A lysine projects from a helix of the target, a positive charge beside an otherwise greasy surface of helix and strand. The target is a DUF4252 domain-containing protein from Segatella salivae (the sequence may be a single domain of it), and the binder is a nanobody of 118 residues. Every structure and outcome described here came from a model's prediction, and none was measured in an experiment.

Target sequence: MKRWLMLALVAFTCSVMFAQNNTDELISQYSKDKHVQYLRVPQFLLKAALTKLKSADAIELAQQVKGVRVLMLDNCGRHKRNSFRKDVNNLLTKGYQEFAKLKDADNDILVLAKGDEKLITEIGVLMTGEKGCKFAQITGEMNPKDISAMVETVMDM

Starting nanobody: QVQLQESGGGLVQAGGSLRLSCAASGSISNALFMGWYRQAPGKEREFVAAILVDGDPFYADSVKGRFTISRDNAKNTVYLQMNSLKPEDTAVYYCAVLKAKSLMWAYWGQGTQVTVSS

Computed backbone of the complex, before any changes:
């Protein structure tokens, strides 16, 4: 085997490490920007808080969700927000499926899901408009039938 | 709708104490929690402490036993008492409110710098 072929394999693997392949990498990269507001809700806090709401939807969510992470890019420049939007859309080539796409007067909403017809492990919600860019990651062992309720609970719609 | 104002940051020697305050203007009646996050340069913003609507406090492992979160409902204010401070606690501390029906829409303060010298 030729030495340049081995170097090409190493270079190829290094190039893959710079692309975002999942929502964790996407959030980790963008959350370090001082203009990006980032909130991570630990599982123990999320479960305790949702249980205290005493609603059927909140209790069901608390049983299925392991974490919520939110990025708000409202204070970023247009180029950063556009780059983020493109990076989120690129996840559709990385094992995420478009669950829903909604448009209202002020916002475009994209819902991504990772998993299968029986179990969803990640939900991504991208909300973009002229006034902002926000993204939420929901992780857990979630029933696909409950995704709409989870998105509605995450979003103030 | 909610505006948050932090105060109480500063420079302190290791082993010292500081008390942070976060005053909220606007309605927080449907908040899941009010709390504190911190961010050191080049690192992601991390959870520090939160207090739920019923007063139950929660802490990151790194601050348990050293930090105490409390709330004064009459003043609409949350406090973070930070004792036994370490250089690793150096960060900008942000107050946050997360509302129950809007998990994507956290409200943040401007941040207050805490610097712990060795």
């Amino acid at each position: 085997m030729k030495r340049w072929l081995m170097l090409a394999l190493v270079a190829f693997t290094c190039s893959v490490m710079f692309a975002q392949n999942n929502t964790d990498e996407l959030i980790s990269q963008y959350s370090k920007d001082k203009h990006v507001q980032y909130l991570r809700v630990p599982q123990f806090l999320l479960k305790a808080a949702l249980t205290k709401l005493k609603s059927a939807d909140a209790i069901e969510l608390a049983q299925q969700v392991k974490g919520v992470r939110v990025l708000m890019l409202d204070n970023c420049g247009r180029h950063k927000r556009n780059s983020f939007r493109k990076d989120v859309n690129n996840l559709l080539t990385k094992g995420y499926q478009e669950f829903a796409k909604l448009k209202d007067a002020d916002n475009d909403i994209l819902v991504l899901a990772k998993g299968d017809e029986k179990l969803i492990t990640e939900i991504g919600v991208l909300m973009t408009g002229e006034k902002g860019c926000k993204f939420a990651q929901i992780t857990g062992e979630m029933n696909p039938k409950d995704i709409s309720a989870m998105v509605e609970t995450v979003m103030d719609m | 709708q909610v505006q948050l104002q932090e105060s109480g940051g500063g420079l302190v020697q290791a082993g010292g104490s500081l008390r942070l305050s976060c005053a909220a203007s606007g309605s927080i009646s449907n908040a899941l929690f009010m709390g504190w996050y911190r961010q050191a340069p080049g690192k992601e913003r991390e959870f520090v402490a939160a207090i739920l609507v019923d007063g139950d406090p929660f802490y990151a492992d790194s601050v348990k036993g050293r930090f105490t979160i409390s709330r004064d409902n009459a003043k609409n204010t949350v406090y973070l008492q930070m004792n036994s401070l370490k250089p690793e606690d150096t960060a900008v501390y942000y107050c946050a409110v997360l509302k129950a029906k809007s998990l994507m829409w956290a409200y943040w303060g401007q941040g207050t710098q805490v610097t712990v010298s060795s």

Residues are numbered sequentially along each chain, not by an antibody scheme. Each trial made one swap in the current lead, the best design up to that point.

## Trial 1: Asp54 in CDR2

I'd call D54Y a loser for predicted binding to the target. The binder's Asp54 had rested against that helical lysine, target Lys52, and formed a salt bridge with it. With tyrosine there, the model found no reliable pose, so the new contacts could not be read. Losing the negative charge was a plausible cause. The starting design remained the lead.

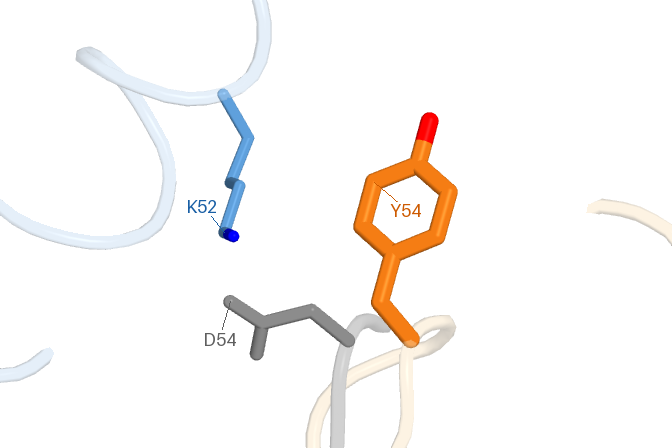
D54Y beside target Lys52, with the old side chain in gray, the new one in orange and target residues in blue. Here and below, any dashes link polar atoms that lie close in one sampled model; the text counts only contacts that most of the models share.

## Trial 2: Leu103 in CDR3

The complex with the binder bearing L103W was predicted to be about as tight as with the current lead. Leu103 had packed on target Val154 and shared a backbone hydrogen bond with it, whereas tryptophan only grazed Val154 and Met157. The binder's Leu32 picked up target Met157, but its Met104 and Trp105 lost some hydrophobic contacts. The larger ring seemed to redistribute packing without improving it, and the swap was dropped.

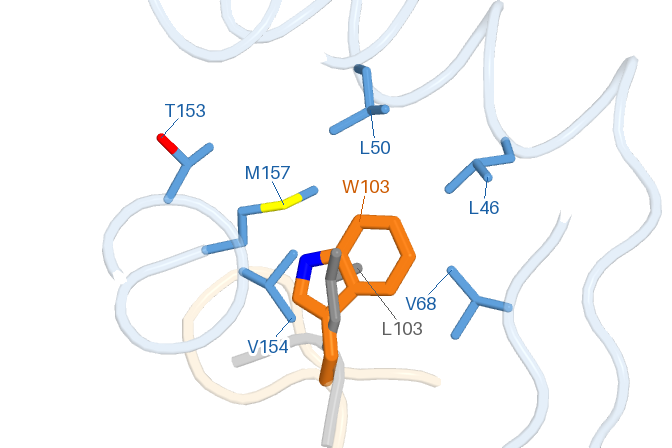
L103W with target residues including Val68, Val154 and Met157.

## Trial 3: Lys101 in CDR3

The computed affinity of the K101N variant, set against the current lead, came out even. Lys101 had only brushed target Thr153, Met155 and Asp156, and asparagine brushed these and Glu152. Neither side chain was closely engaged, which probably explained why removing a charge mattered so little. Lysine stayed.

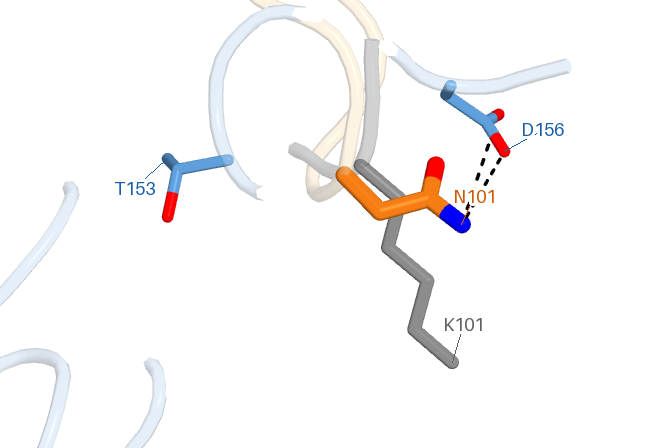
K101N near target Thr153 and Asp156.

## Trial 4: Leu32 in CDR1

Carrying L32Y, the modelled complex appeared less stable than the current lead's. Leu32 had nestled against Ala49 and Leu53 on the target helix, and the tyrosine variant could not be placed with confidence. A rigid ring with a polar tip may have suited this nonpolar spot less well than a branched aliphatic chain. The swap was discarded.

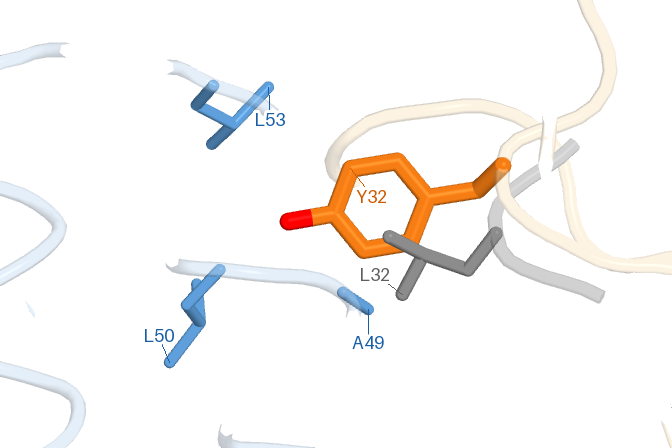
L32Y with target Ala49, Leu50 and Leu53.

## Trial 5: Ser102 in CDR3

Here's what S102F did to this binder: it raised predicted affinity. Serine had touched target Asp156, while phenylalanine reached a hydrophobic cluster of Ile109, Val125, Met127 and Met155.

The surrounding contacts shifted too. The binder's Leu103 gained target Ile138, its Met104 traded Val154 and Met155 for Met127, and its Leu52 lost Leu45. The gain likely came from covering greasy surface that a small polar side chain could not reach. The S102F variant became the current lead.

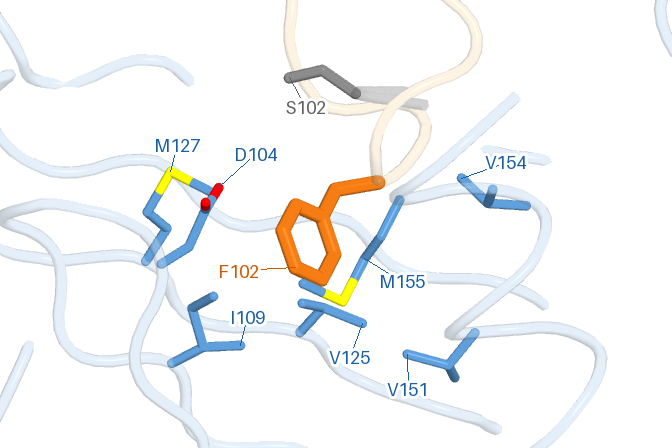
S102F with target residues including Ile109, Val125, Met127 and Met155, the old binder laid onto the new pose.

## Trial 6: Leu52 in CDR2

For predicted binding, I'd put L52V down as a loss. The binder's Leu52 had spanned target Ala48, Ala49 and Lys52, but valine kept only Ala49. The neighbouring binder residue Val53 picked up Lys52, evidently without making up the difference. Alanines leave a shallow space on a helix face, and valine was probably too short to fill it. Leucine was retained.

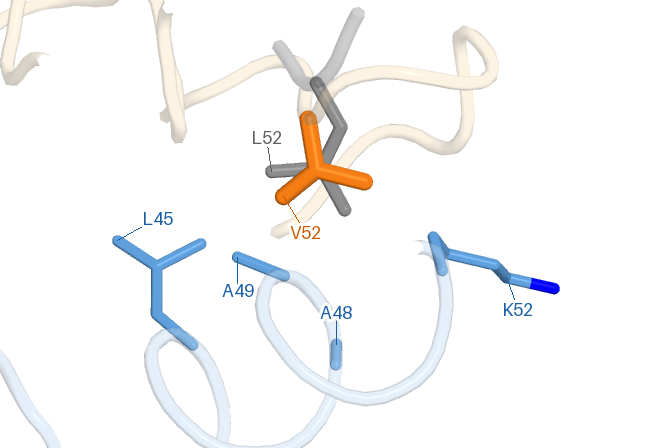
L52V against target Leu45, Ala48, Ala49 and Lys52.

## Trial 7: Asp54 in CDR2

The complex formed with the D54Q binder was likely looser than with the current lead, according to the prediction. Aspartate's salt bridge and packing with target Lys52 gave way to a glancing touch from glutamine, although the binder's Lys101 gained target Val154. Glutamine is polar but neutral. Together with the tyrosine result, this suggested that the charge itself was useful here, and Asp54 stayed.

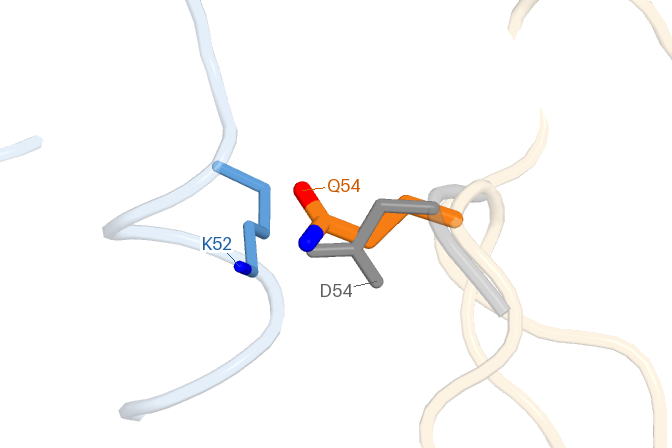
D54Q beside target Lys52.

## Trial 8: Leu52 in CDR2

Against the current lead, the predicted affinity of the L52Y variant came out far behind. Leucine's contacts with target Ala48, Ala49 and Lys52 were not replaced by any trustworthy arrangement. Since valine had seemed too short and tyrosine is much larger, this position looked sensitive to size in both directions. The lead was unchanged.

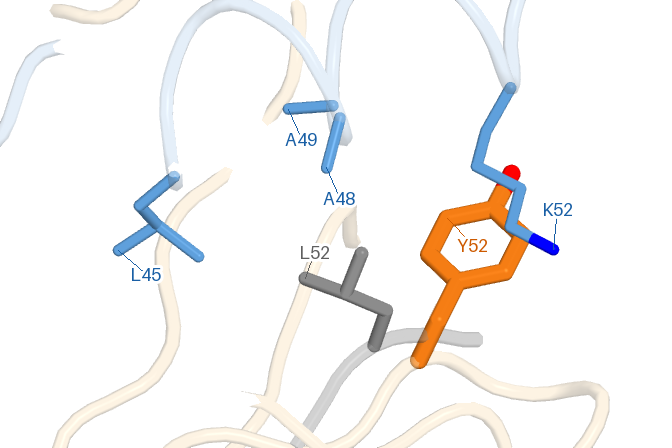
L52Y with target Leu45, Ala48, Ala49 and Lys52.

## Trial 9: Leu52 in CDR2

With L52W, the modelled complex appeared much less stable than the current lead's. Again no dependable pose emerged in place of leucine's fit against target Ala48, Ala49 and Lys52. Tryptophan offers plenty of hydrophobic surface, so greasiness alone was apparently not enough. The simplest inference was that bulky rings could not fit between CDR2 and the helix. Leu52 was kept.

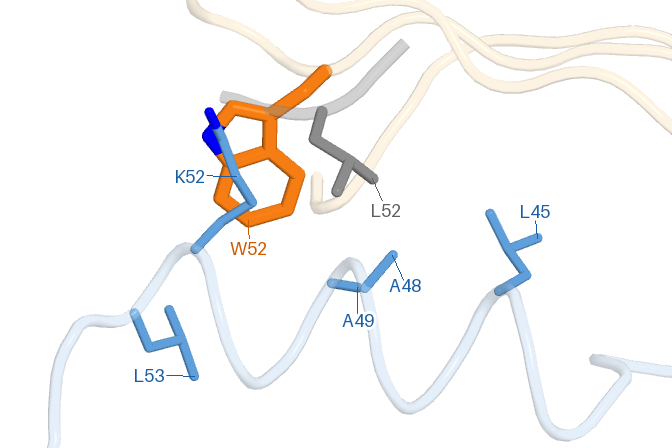
L52W with target Leu45, Ala48, Ala49, Lys52 and Leu53.

## Trial 10: Leu98 in CDR3

Here's what L98M did: it left predicted affinity essentially unchanged. In the current lead, Leu98 only skimmed target Val41, while methionine packed on Leu39 of the same strand. Both side chains are nonpolar and similar in volume, so they may have filled the space equally well. The new contact brought no clear benefit, and the swap was not adopted.

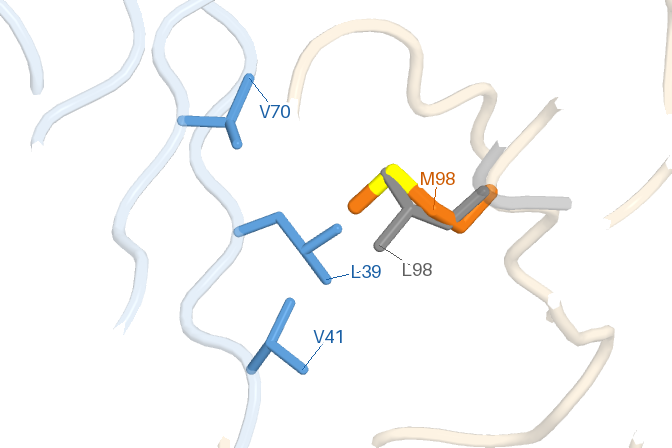
L98M near target Leu39, Val41 and Val70.

## Trial 11: Leu32 in CDR1

I'd call L32H a heavy loser for computed binding. Leucine had packed on target Ala49 and Leu53, and the histidine variant had no convincing pose. Like tyrosine, histidine brings a flat ring and polar atoms to a hydrocarbon surface. Both results pointed to an aliphatic preference, though they could not separate shape from polarity. Leucine remained.

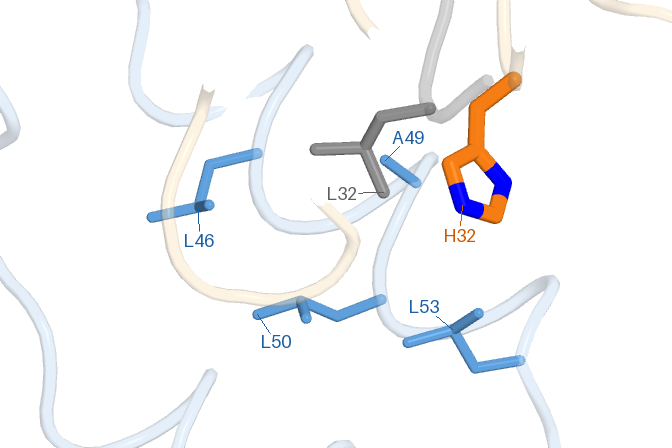
L32H with target Leu46, Ala49, Leu50 and Leu53.

## Trial 12: Phe58 in CDR2

The complex with the binder bearing F58L was predicted to be far tighter than with the current lead. Phe58 had lain on target Phe44, Leu45 and Ala48, and leucine held on to Phe44 and Leu45. Elsewhere, the binder's Val53 and Asp56 gained packing on target Lys52, and its Leu98 on Leu39. Its Phe47 lost Pro42 and its Ala50 lost Leu45.

A smaller side chain may have let the nanobody settle better against the helix, but the contacts alone did not explain so large a gain. F58L joined S102F in the current lead.

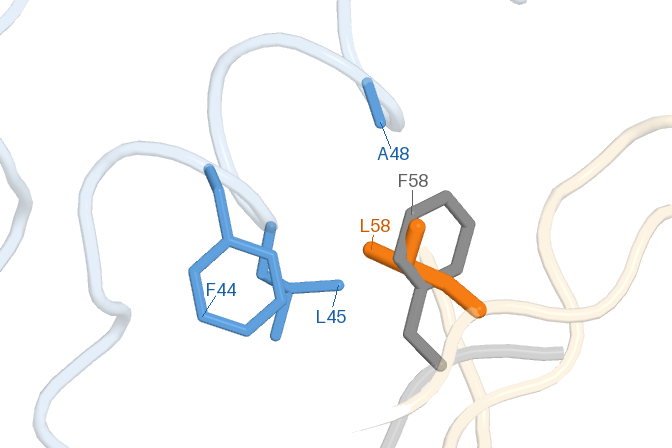
F58L against target Phe44, Leu45 and Ala48.

## Trial 13: Phe102 in CDR3

The modelled affinity of the F102R variant fell behind that of the current lead. Phenylalanine had packed on target Ile109, Met127, Val154 and Met155. Arginine gave this up for a salt bridge with target Asp104, and the position's backbone hydrogen bond moved from Val154 to Met155.

The binder's Leu103 shifted from target Val68 to Val125, while its Met104 left Val125 and Met127 for Val68 and Val70. The new charge pair apparently could not repay the lost hydrophobic packing, so Phe102 stayed.

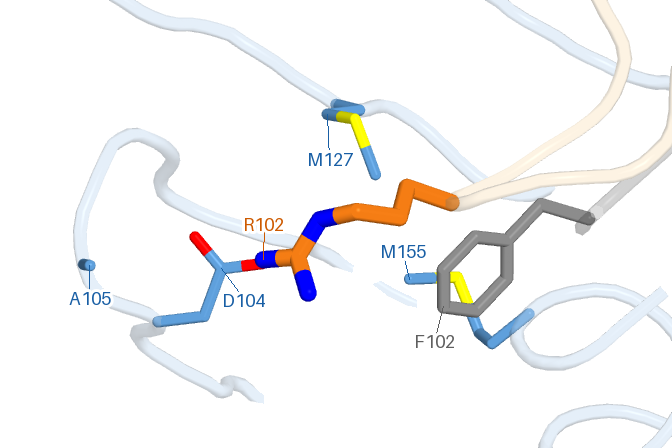
F102R with target Asp104, Ala105, Met127 and Met155, the old binder laid onto the new pose.

## Trial 14: Trp105 in CDR3

Carrying W105Y, the complex appeared more stable in the model than the current lead's. Tryptophan had leaned on target Lys134, and tyrosine packed on both Lys134 and Met127, although the binder's Leu103 lost target Val154. The slimmer ring may have fitted better between the methionine and the lysine's hydrocarbon stem. W105Y was carried forward in the new lead.

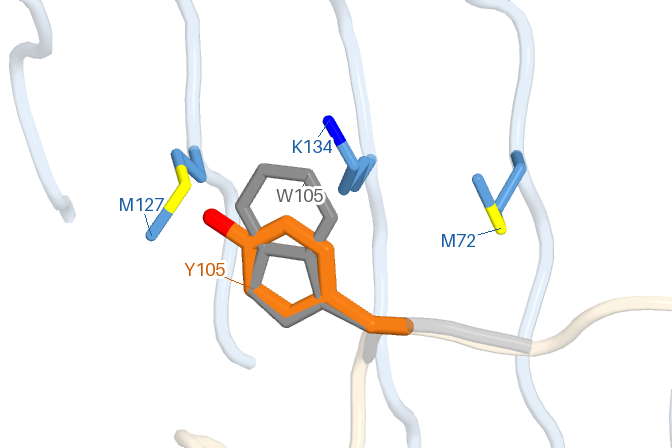
W105Y with target Met72, Met127 and Lys134.

## Trial 15: Phe102 in CDR3

As for F102Y, it kept predicted affinity about where it was. Tyrosine preserved phenylalanine's packing on target Ile109, Met127 and Met155. It also touched and hydrogen-bonded to target Asp104, and made a backbone hydrogen bond with Val154. Polar groups must give up water to pair, which may have cancelled the benefit. Across serine, arginine and both rings, aromatic packing seemed to matter most. The lead kept phenylalanine.

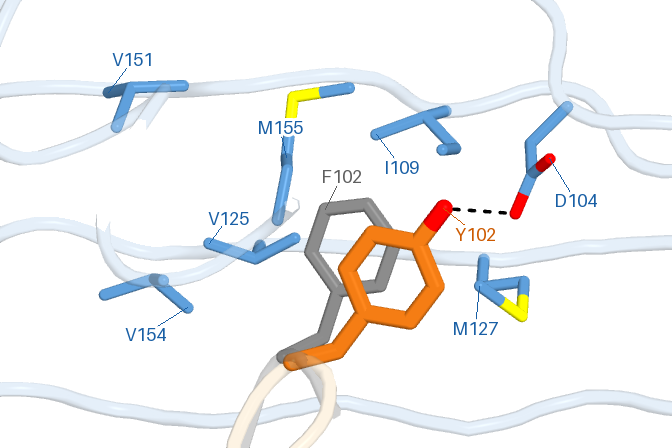
F102Y with target residues including Asp104, Ile109, Met127, Val154 and Met155.

## Trial 16: Leu98 in CDR3

I'd rate L98A a major loss for predicted binding. Leu98 had packed on target Leu39, whereas alanine made no lasting contact. The binder's Phe102 also lost target Ile109, Met127 and Met155. New contacts from binder Glu44, including a hydrogen bond to target Tyr38 and a salt bridge with Arg40, did not compensate.

Since methionine had been tolerated, position 98 seemed to need nonpolar bulk, perhaps to brace the rest of CDR3. The swap was rejected.

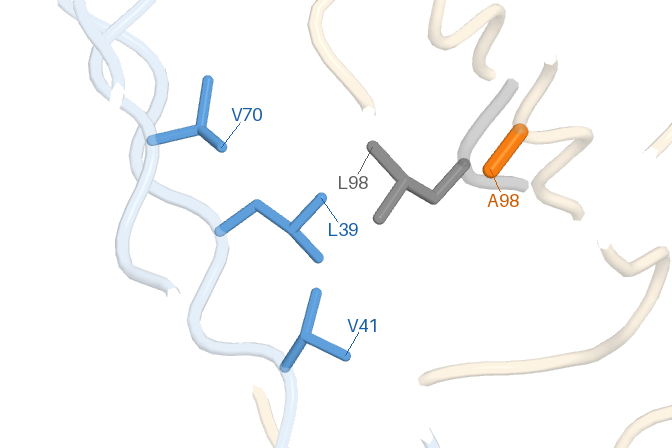
L98A near target Leu39, Val41 and Val70.

## Trial 17: Met104 in CDR3

The complex with the binder bearing M104F was computed to be looser than with the current lead. Met104 had stretched across target Val125, Met127, Lys134, Phe135 and Ala136, while phenylalanine sat on Val68 and Ile138 instead. The binder's Leu103 gained target Val125, and its framework Trp108 lost a hydrogen bond to the backbone of target Tyr38. A rigid ring probably could not follow these strands as a flexible methionine did, and Met104 was kept.

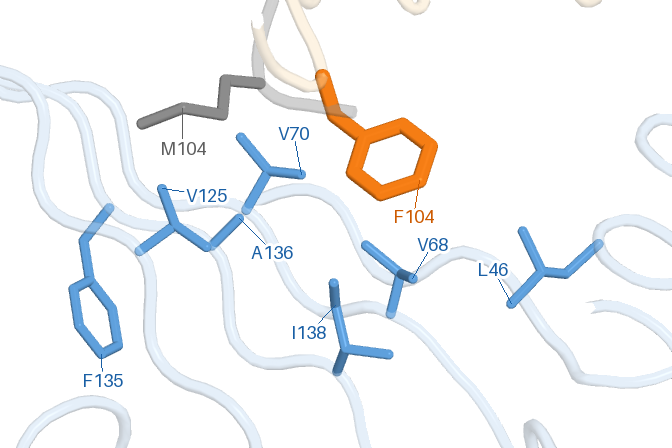
M104F with target residues including Val68, Val125, Phe135, Ala136 and Ile138.

## The final design

The best design overall carried F58L/S102F/W105Y. It was predicted to bind far better than the starting nanobody, with a confidently modelled interface.

Final nanobody: QVQLQESGGGLVQAGGSLRLSCAASGSISNALFMGWYRQAPGKEREFVAAILVDGDPLYADSVKGRFTISRDNAKNTVYLQMNSLKPEDTAVYYCAVLKAKFLMYAYWGQGTQVTVSS

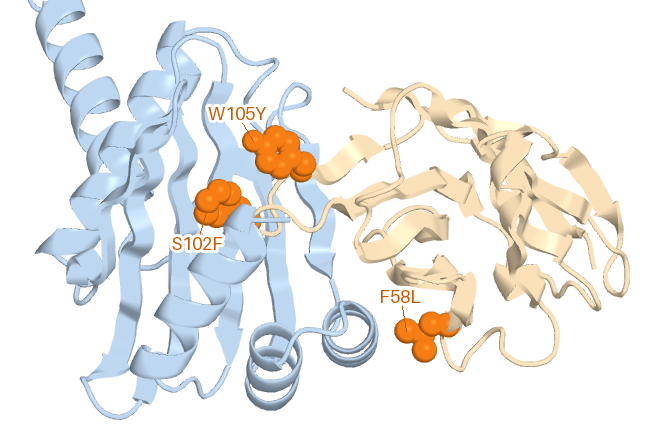
The whole final complex, with the target in pale blue, the binder in pale orange and the side chains that differ from the start as orange spheres.

## What this target wants from a binder

Along the target helix from Phe44 to Leu53, the predictions favored leucine at binder positions 32, 52 and 58. Aspartate was preferred at binder position 54, near target Lys52, although in the final model it was Asp56 that held the salt bridge.

On the target's strands, they favored hydrophobic CDR3 side chains of the right shape: leucine or methionine at 98 beside Leu39, phenylalanine or tyrosine at 102 over Ile109 and Met127, flexible methionine at 104, and tyrosine at 105 against Met127 and Lys134. Positions 101 and 103 tolerated the swaps tried. The binder's Phe33 and Phe47 added packing, and its Tyr37 and Trp108 hydrogen-bonded to the target backbone, though none of these was varied.

The predictions argued against polar rings at 32, bulky rings at 52 and phenylalanine at 104, and against shortening 52 or 98. They also disfavored removing the charge at 54, or trading aromatic packing at 102 for a salt bridge.